# A minibinder meets a phosphoesterase

A loop phenylalanine sits among the nonpolar residues of this site, which also offers tyrosines and several charged side chains. The target is a phosphoesterase from candidate phyla bacteria, and its partner is a 63-residue minibinder.

Target sequence: MKIGLISDTHDNLEACQKACEAFFDEDVKIVLHAGDFVAPFIVPVFAKARLKLIAVYGNNDGEKIYLKERFEEAGFELHSGPYELKIGERSICMMHEPRCLESLIKAGTYDLILYGHTHKVDIYEEGTLVINPGEACGYLTGKPTCAVVELDDMSGRIVEL

Starting binder: GLSFSERVDPFLSGFFRIFGREEIENFDVEKAIEEYPNYFKNEERKEIFRRKYEEFYRKYLNQ

A model of the two together, with the target as the first chain:
Amino acid sequence: MKIGLISDTHDNLEACQKACEAFFDEDVKIVLHAGDFVAPFIVPVFAKARLKLIAVYGNNDGEKIYLKERFEEAGFELHSGPYELKIGERSICMMHEPRCLESLIKAGTYDLILYGHTHKVDIYEEGTLVINPGEACGYLTGKPTCAVVELDDMSGRIVEL
Amino acid sequence: GLSFSERVDPFLSGFFRIFGREEIENFDVEKAIEEYPNYFKNEERKEIFRRKYEEFYRKYLNQ
């Protein structure tokens, strides 16, 4: 089963649409968003694509109650990070700002750690797969990206948008 | 990063491409400004958004 990873969309609806198209081509049904939406206009973009969004707040997501309401209306989830979840048999921790990464990796508790905030792609494995999918918006780097993870073997790759 | 003015363009380009006619015709610019006070934190941002929205809406109508 493949899942999508995305972060730092910053209201770039074009990039969100391109990400949804890439996720559709990969048969992704669930997308994890590591924060910095900023307004909830991405919600209908993902809903129209028939993708379920599970997200954490980023540091620029100031309309917290309104965002929560819009996510829940669409059947999506929005949480304060760090947030733990399971998809199938895989244990996942998601956060916006990377906190305690070394300790979490050493603990070996998770199959996947997802983070955002830095706007930089980061992908490596030290007993745990660690991914920052980069910035979907592309505003800082000029390179809008997201990621796909195959949960069966915990392989991940960066997708350029 | 990009200024507010520069970030509005990919938002509006996406909005008018992704959303259907009914959603676009029912979109209320002033209501959106009121609902996002942190995003529209000053009059300059509100005026940039209003002006750019009209520019994109005119292009949309001419299609």
């Amino acid at each position: 089963m493949k899942i999508g990873l995305i972060s730092d969309t910053h209201d770039n609806l074009e990039a969100c649409q391109k990400a949804c198209e890439a996720f559709f081509d990969e048969d992704v049904k669930i997308v994890l968003h590591a924060g910095d939406f900023v307004a909830p206009f991405i919600v209908p973009v993902f809903a129209k694509a028939r993708l379920k969004l599970i997200a954490v707040y980023g540091n620029n997501d100031g309309e917290k109650i309104y965002l929560k309401e819009r996510f829940e209306e669409a059947g999506f989830e929005l949480h304060s990070g760090p947030y733990e979840l399971k998809i199938g048999e895989r244990s996942i921790c998601m956060m916006h700002e990377p906190r305690c990464l070394e300790s979490l990796i050493k603990a070996g508790t998770y199959d996947l750690i997802l983070y955002g905030h830095t706007h930089k792609v980061d992908i490596y494995e030290e007993g745990t797969l660690v991914i920052n999918p980069g910035e979907a918006c592309g505003y800082l780097t000029g390179k809008p990206t997201c990621a796909v993870v195959e949960l069966d073997d915990m392989s991940g790759r960066i997708v350029e948008l | 990063g990009l200024s507010f003015s520069e970030r509005v363009d990919p938002f509006l380009s996406g909005f008018f491409r992704i959303f259907g006619r009914e959603e676009i015709e029912n979109f209320d610019v002033e209501k959106a400004i009121e609902e996002y006070p942190n995003y529209f934190k000053n009059e300059e941002r509100k005026e940039i958004f209003r002006r750019k929205y009209e520019e994109f809406y005119r292009k949309y109508l001419n299609q």

All structures and outcomes here are computed predictions, not experimental measurements. Each mutant is built on the running best and compared with it. Residues belong to the binder unless marked as the target's.

## The loop beside target Glu63 and the helix beside target Tyr139

We begin with leucine in place of Pro37, a loop residue resting against target Glu63. Predicted binding resembles that of the starting design, which is retained. Leu37 finds no lasting partner and neighboring Asn38 loses some contact with target Glu63, apparently at little cost.

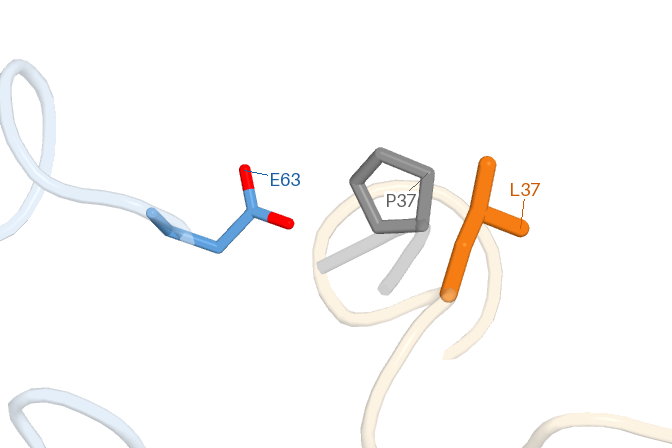
Leucine in place of Pro37 beside target Glu63, with the old side chain gray, the new one orange and target residues blue. Each close-up shows one of several predicted models, with close polar atoms joined by dashes; a bond that most other predictions lack is treated as absent in the text.

Next come histidine in place of Pro10, which touches target Tyr139, and phenylalanine in place of Tyr36, which lies against target Ala39, Pro40, Phe41 and Tyr66. Against the running best, the prediction is about equivalent, and neither is kept. Both hold their partners, and Phe36 adds target Glu63, suggesting that the hydroxyl of Tyr36 is dispensable.

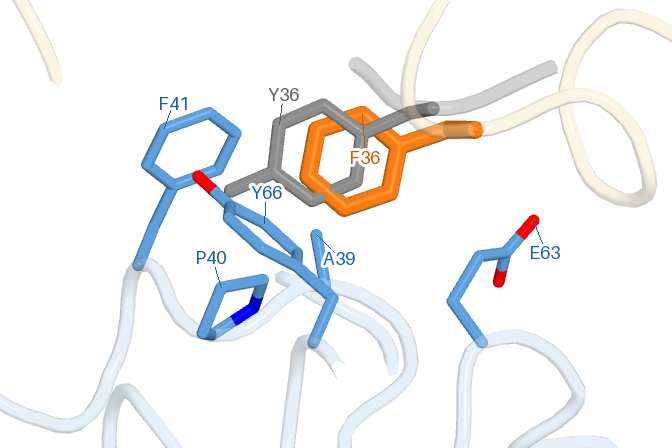
Phenylalanine in place of Tyr36, with target Ala39, Pro40, Phe41, Glu63 and Tyr66.

On that same patch, tryptophan in place of Tyr36 accompanies histidine in place of Gly14, which grazes target Leu13 and Glu14. For this pair, the computed verdict is unfavorable. No reliable bound arrangement emerges. Both side chains grow, so crowding at either is plausible.

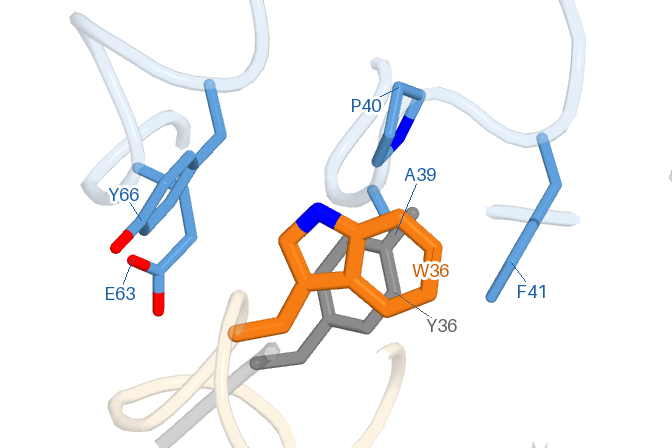
Tryptophan in place of Tyr36, with target Ala39, Pro40, Phe41, Glu63 and Tyr66.

Now take isoleucine in place of Pro10, beside target Tyr139, and lysine in place of Leu61, which has no regular target partner. Predicted binding surpasses that of the running best, and both carry forward. Ile10 touches target Asn12 as well as Tyr139, although some contacts elsewhere fade. Replacing proline restores a backbone amide hydrogen and may steady the first helix, but neither mutation is tested alone.

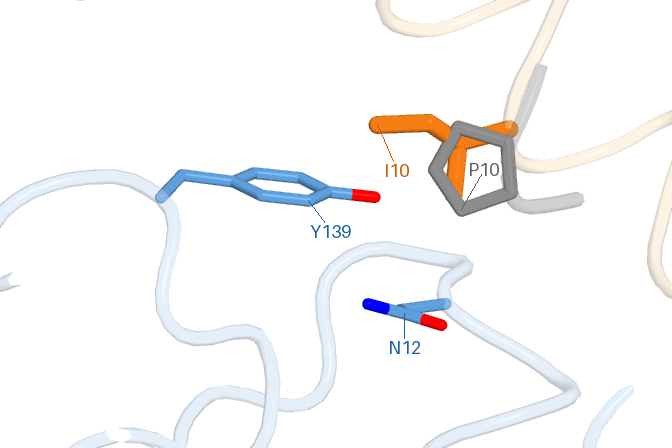
Isoleucine in place of Pro10, with target Asn12 and Tyr139.

## Around target Phe41 and Glu63

Tyrosine in place of Phe27 adds a hydroxyl to a ring that leans on target Phe41. Compared with the running best, the mutant is predicted to bind worse, and it cannot be placed with confidence. A polar group may be hard to accommodate against this nonpolar ring.

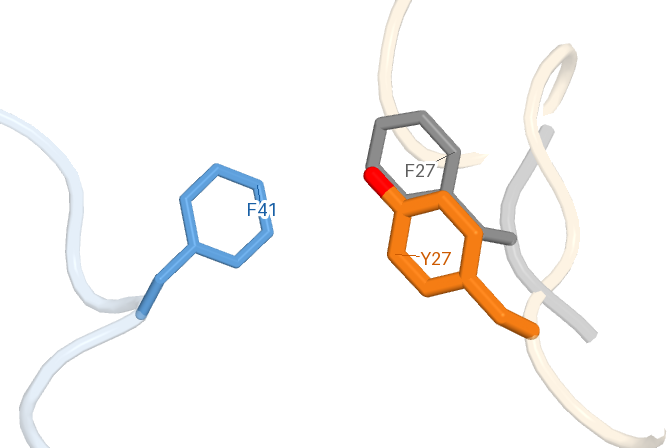
Tyrosine in place of Phe27, with target Phe41.

Serine in place of Asn38 shortens a loop residue that presses against target Glu63 and hydrogen bonds to it through backbone and side chain. Looking at this mutation, the predicted verdict is favorable, and Ser38 is adopted. The hydrogen bonds survive while the packing disappears, so serine may satisfy the carboxylate with less crowding.

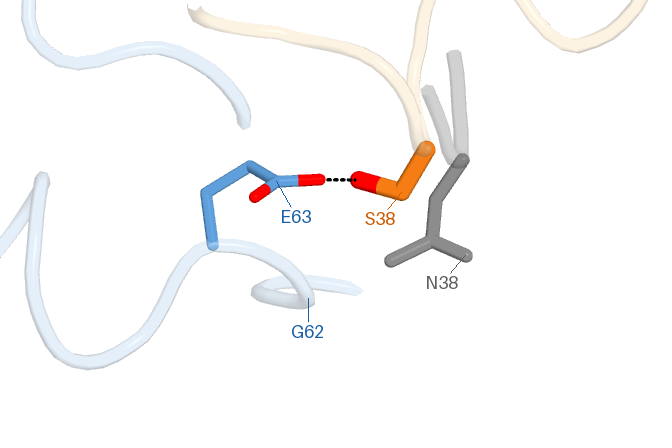
Serine in place of Asn38, with target Gly62 and Glu63.

Consider glutamate in place of Phe11, methionine in place of Ile18 and arginine in place of Gly20. Phe11 covers target Asp11, Leu13 and Phe41, Ile18 meets target Leu13 and Gln17, and Gly20 skims target Lys48. Predicted binding trails the running best by far, with no dependable pose. A likely contributor is the negative charge introduced beside nonpolar residues and an aspartate.

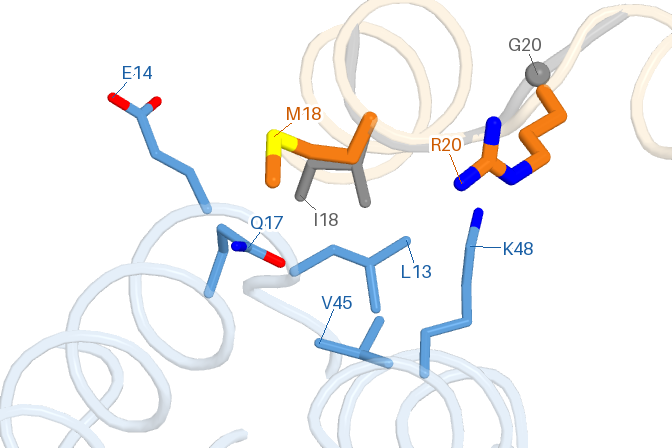
Methionine in place of Ile18 and arginine in place of Gly20, overlaid on the earlier pose, with target Leu13, Glu14, Gln17, Val45 and Lys48.

Another mutant combines phenylalanine in place of Leu2, glutamate in place of Tyr36 and proline in place of Ser38. Leu2 touches target Tyr139, Tyr36 covers target Ala39, Pro40 and Tyr66, and Ser38 bonds to target Glu63. Against the running best, the prediction is far worse, and the placement is uncertain. Proline cannot donate serine's hydrogen bonds, and glutamate trades a ring for a charge; either could hurt.

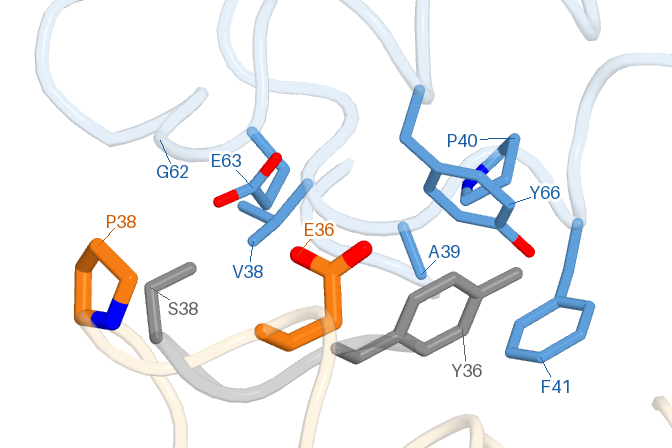
Glutamate in place of Tyr36 and proline in place of Ser38, with target Val38, Ala39, Pro40, Phe41, Gly62, Glu63 and Tyr66.

Tryptophan in place of Glu35, which touches and hydrogen bonds to target Tyr66, comes with histidine in place of Tyr39, which meets target Val38. Here the computed verdict is unfavorable. Both keep their neighbors, but the hydrogen bond is gone. Tryptophan's bulk or histidine's smaller, more polar ring may fit less well.

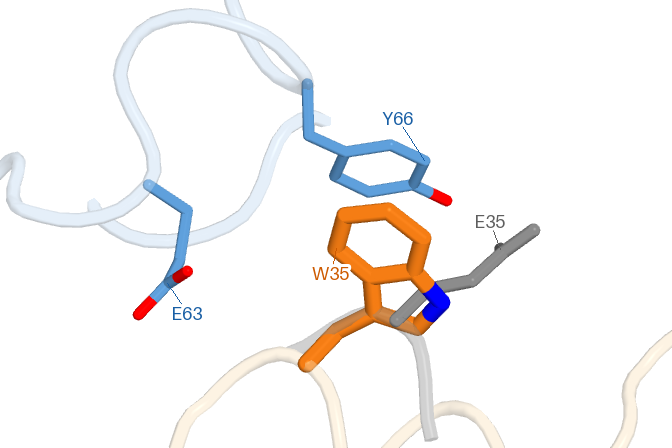
Tryptophan in place of Glu35, with target Glu63 and Tyr66.

Next are asparagine in place of Leu2, methionine in place of Phe11 and isoleucine in place of Ser38. The old residues engage, respectively, target Tyr139, the target patch of Asp11, Leu13 and Phe41, and target Glu63. Predicted binding falls far behind the running best. Those partners remain, but Ile38, now also against target Gly62, lacks the side-chain hydrogen bond, and contacts shift along its loop. Notice that similar contacts can conceal what is probably a poorer fit.

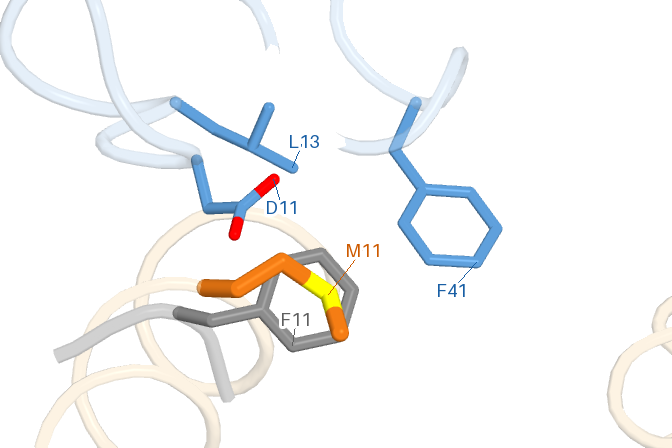
Methionine in place of Phe11, with target Asp11, Leu13 and Phe41.

## The target's helices and neighboring rings

The first helix now receives methionine in place of Phe15, glutamate in place of Arg17 and valine in place of Ile18. Phe15 brushes target Leu13, Arg17 forms a salt bridge with target Glu14, and Ile18 meets target Leu13 and Gln17. Relative to the running best, modelled binding is worse. Met15 settles on target Leu13, while Val18 touches target Gln17 and Val45 and makes a backbone hydrogen bond to target Lys48. The salt bridge vanishes, making charge reversal a reasonable suspect.

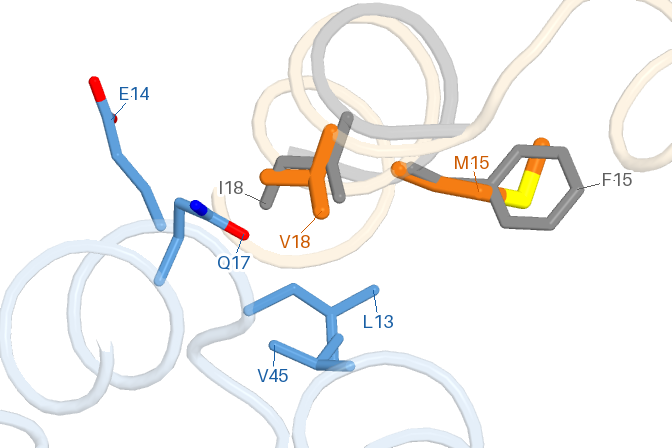
Valine in place of Ile18 and methionine in place of Phe15, with target Leu13, Glu14, Gln17 and Val45.

Arginine in place of Asn26 alters a second-helix position with no persistent target contact. For this mutation, the predicted verdict is neutral, and it is not kept. Arginine finds no partner either, which probably explains the indifference.

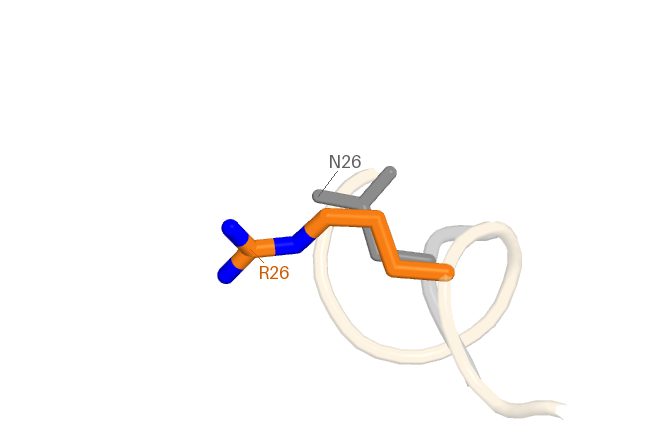
Arginine in place of Asn26, with no target residue near enough to show.

Glutamine in place of Phe27 is paired with tryptophan in place of Glu35, changing the partners of target Phe41 and Tyr66. Predicted binding lags far behind the running best. Neither new residue holds a contact. Polar glutamine seems a poor match for an aromatic surface, though tryptophan may share the blame.

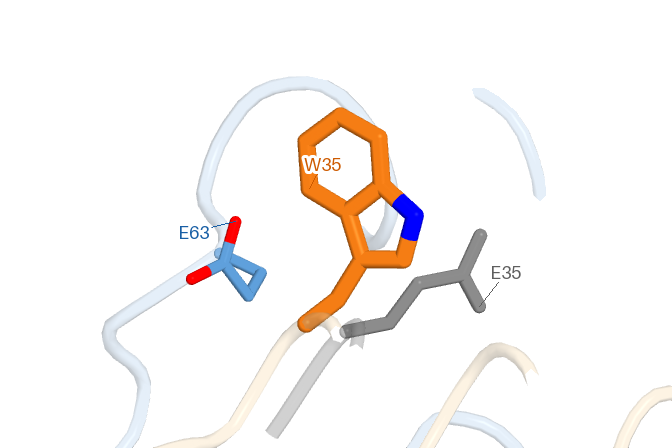
Tryptophan in place of Glu35, with target Glu63 and the old binder overlaid on the new pose.

Methionine in place of Phe19, which rests on target Leu13 and Pro44, comes with valine in place of Phe27, the partner of target Phe41. Against the running best, the prediction is worse. Met19 retains only target Pro44, and Val27 loses touch. The rings likely cover surface that these smaller side chains cannot.

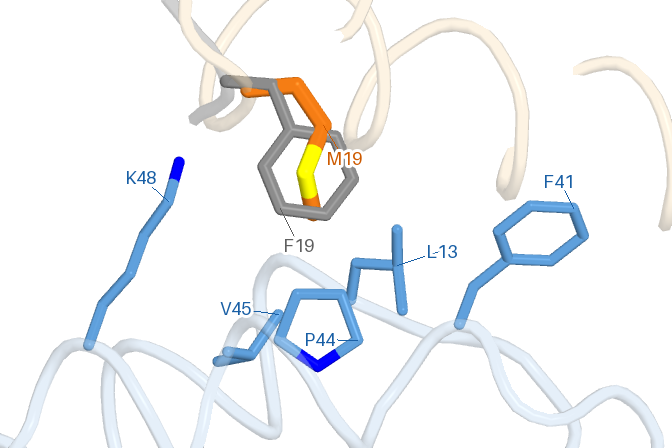
Methionine in place of Phe19, with target Leu13, Phe41, Pro44, Val45 and Lys48.

Now consider tyrosine in place of Phe4, which lacks a stable target contact, and leucine in place of Ile18, against target Leu13 and Gln17. Looking at this pair, the computed verdict is strongly favorable, and both carry forward. Leu18 additionally reaches target Glu14, Ser13 hydrogen bonds to that glutamate, and Tyr39 meets target Asp11. Leucine branches farther from the backbone and may suit the helix better, though Tyr4, still without a partner, could help indirectly.

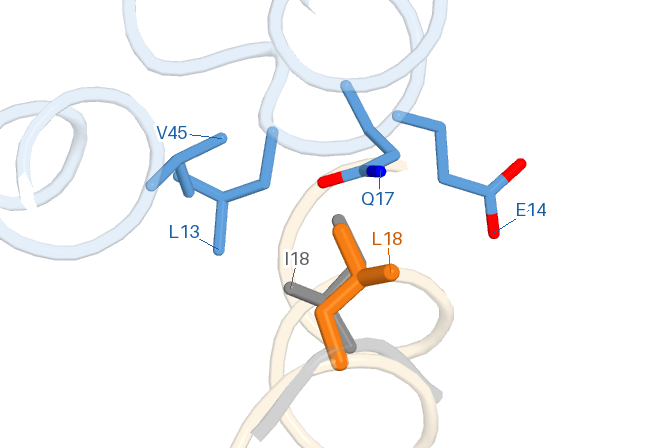
Leucine in place of Ile18, with target Leu13, Glu14, Gln17 and Val45.

Serine in place of Gly20, alanine in place of Asn26 and methionine in place of Glu35 arrive together. Gly20 grazes target Lys48, Asn26 has no lasting partner, and Glu35 now rests on target Tyr66 without a hydrogen bond. Predicted binding surpasses that of the running best, and all three are kept. Their contacts are essentially unchanged and do not explain the gain. Flexible methionine may suit the ring, or alanine may steady its helix.

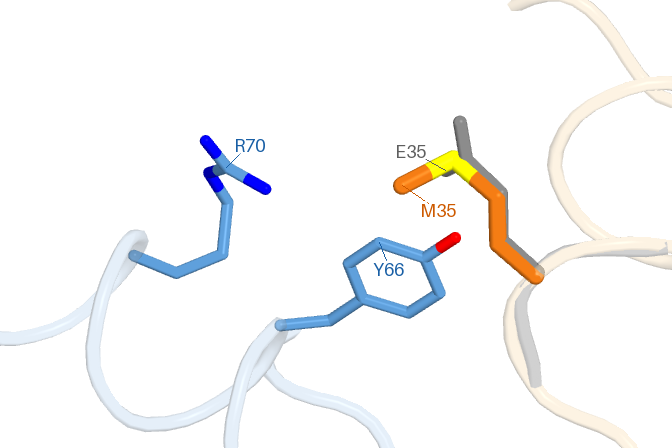
Methionine in place of Glu35, with target Tyr66 and Arg70.

Take valine in place of Leu18, tyrosine in place of Phe19 and leucine in place of Phe27. Leu18 contacts target Leu13, Gln17 and Lys48, Phe19 covers target Leu13 and Pro44, and Phe27 meets target Phe41. Compared with the running best, modelled binding is far worse. Val18 adds target Val45 and Tyr19 hydrogen bonds to the backbone of target Phe41, but Leu27 scarcely reaches that residue. Hydrogen bonds to target Glu14, Gly62 and Tyr139 disappear elsewhere, suggesting that the binder sits differently.

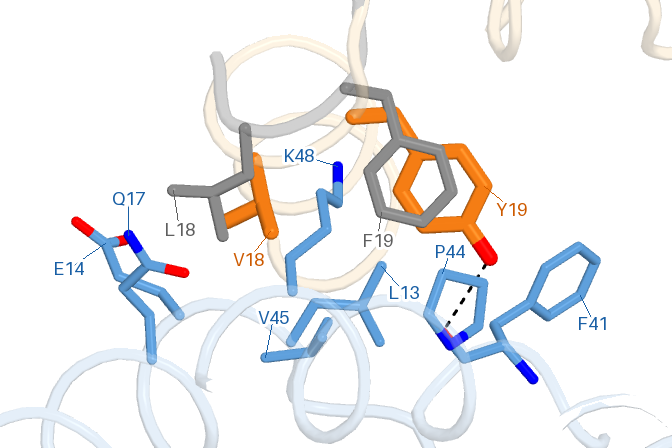
Valine in place of Leu18 and tyrosine in place of Phe19, with target Leu13, Glu14, Gln17, Phe41, Pro44, Val45 and Lys48.

## The whole interface

The overall best carries Tyr4, Ile10, Leu18, Ser20, Ala26, Met35, Ser38 and Lys61. It is predicted to bind far better than the start, with a confidently modelled interface.

Final binder: GLSYSERVDIFLSGFFRLFSREEIEAFDVEKAIEMYPSYFKNEERKEIFRRKYEEFYRKYKNQ

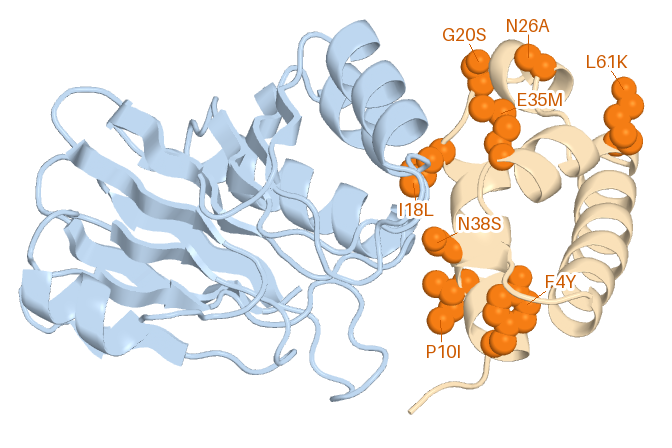
The final complex, with the target pale blue, the binder pale orange and the mutated side chains as orange spheres.

The predictions favor aromatic cover over target Leu13, Pro40, Phe41 and Pro44, supplied by Phe11, Phe19, Phe27 and Tyr36, with phenylalanine apparently tolerated at 36. Around these, they favor nonpolar residues: Leu2 and Ile10 at target Tyr139, Leu18 at target Leu13 and Gln17, and Met35 at target Tyr66. The target's acids suit complementary partners, namely a small hydrogen-bond donor at binder position 38 for target Glu63, and Ser13 and Arg17 for target Glu14.

The predictions disfavor replacing Phe27, even with tyrosine. They also caution against acids at binder positions 11, 17 and 36, tryptophan at 35 or 36, valine at 18, and proline or isoleucine at 38. Only the preferences for Ser38 over asparagine and Phe27 over tyrosine come from isolated mutations; the rest are inferred from contacts and combined changes.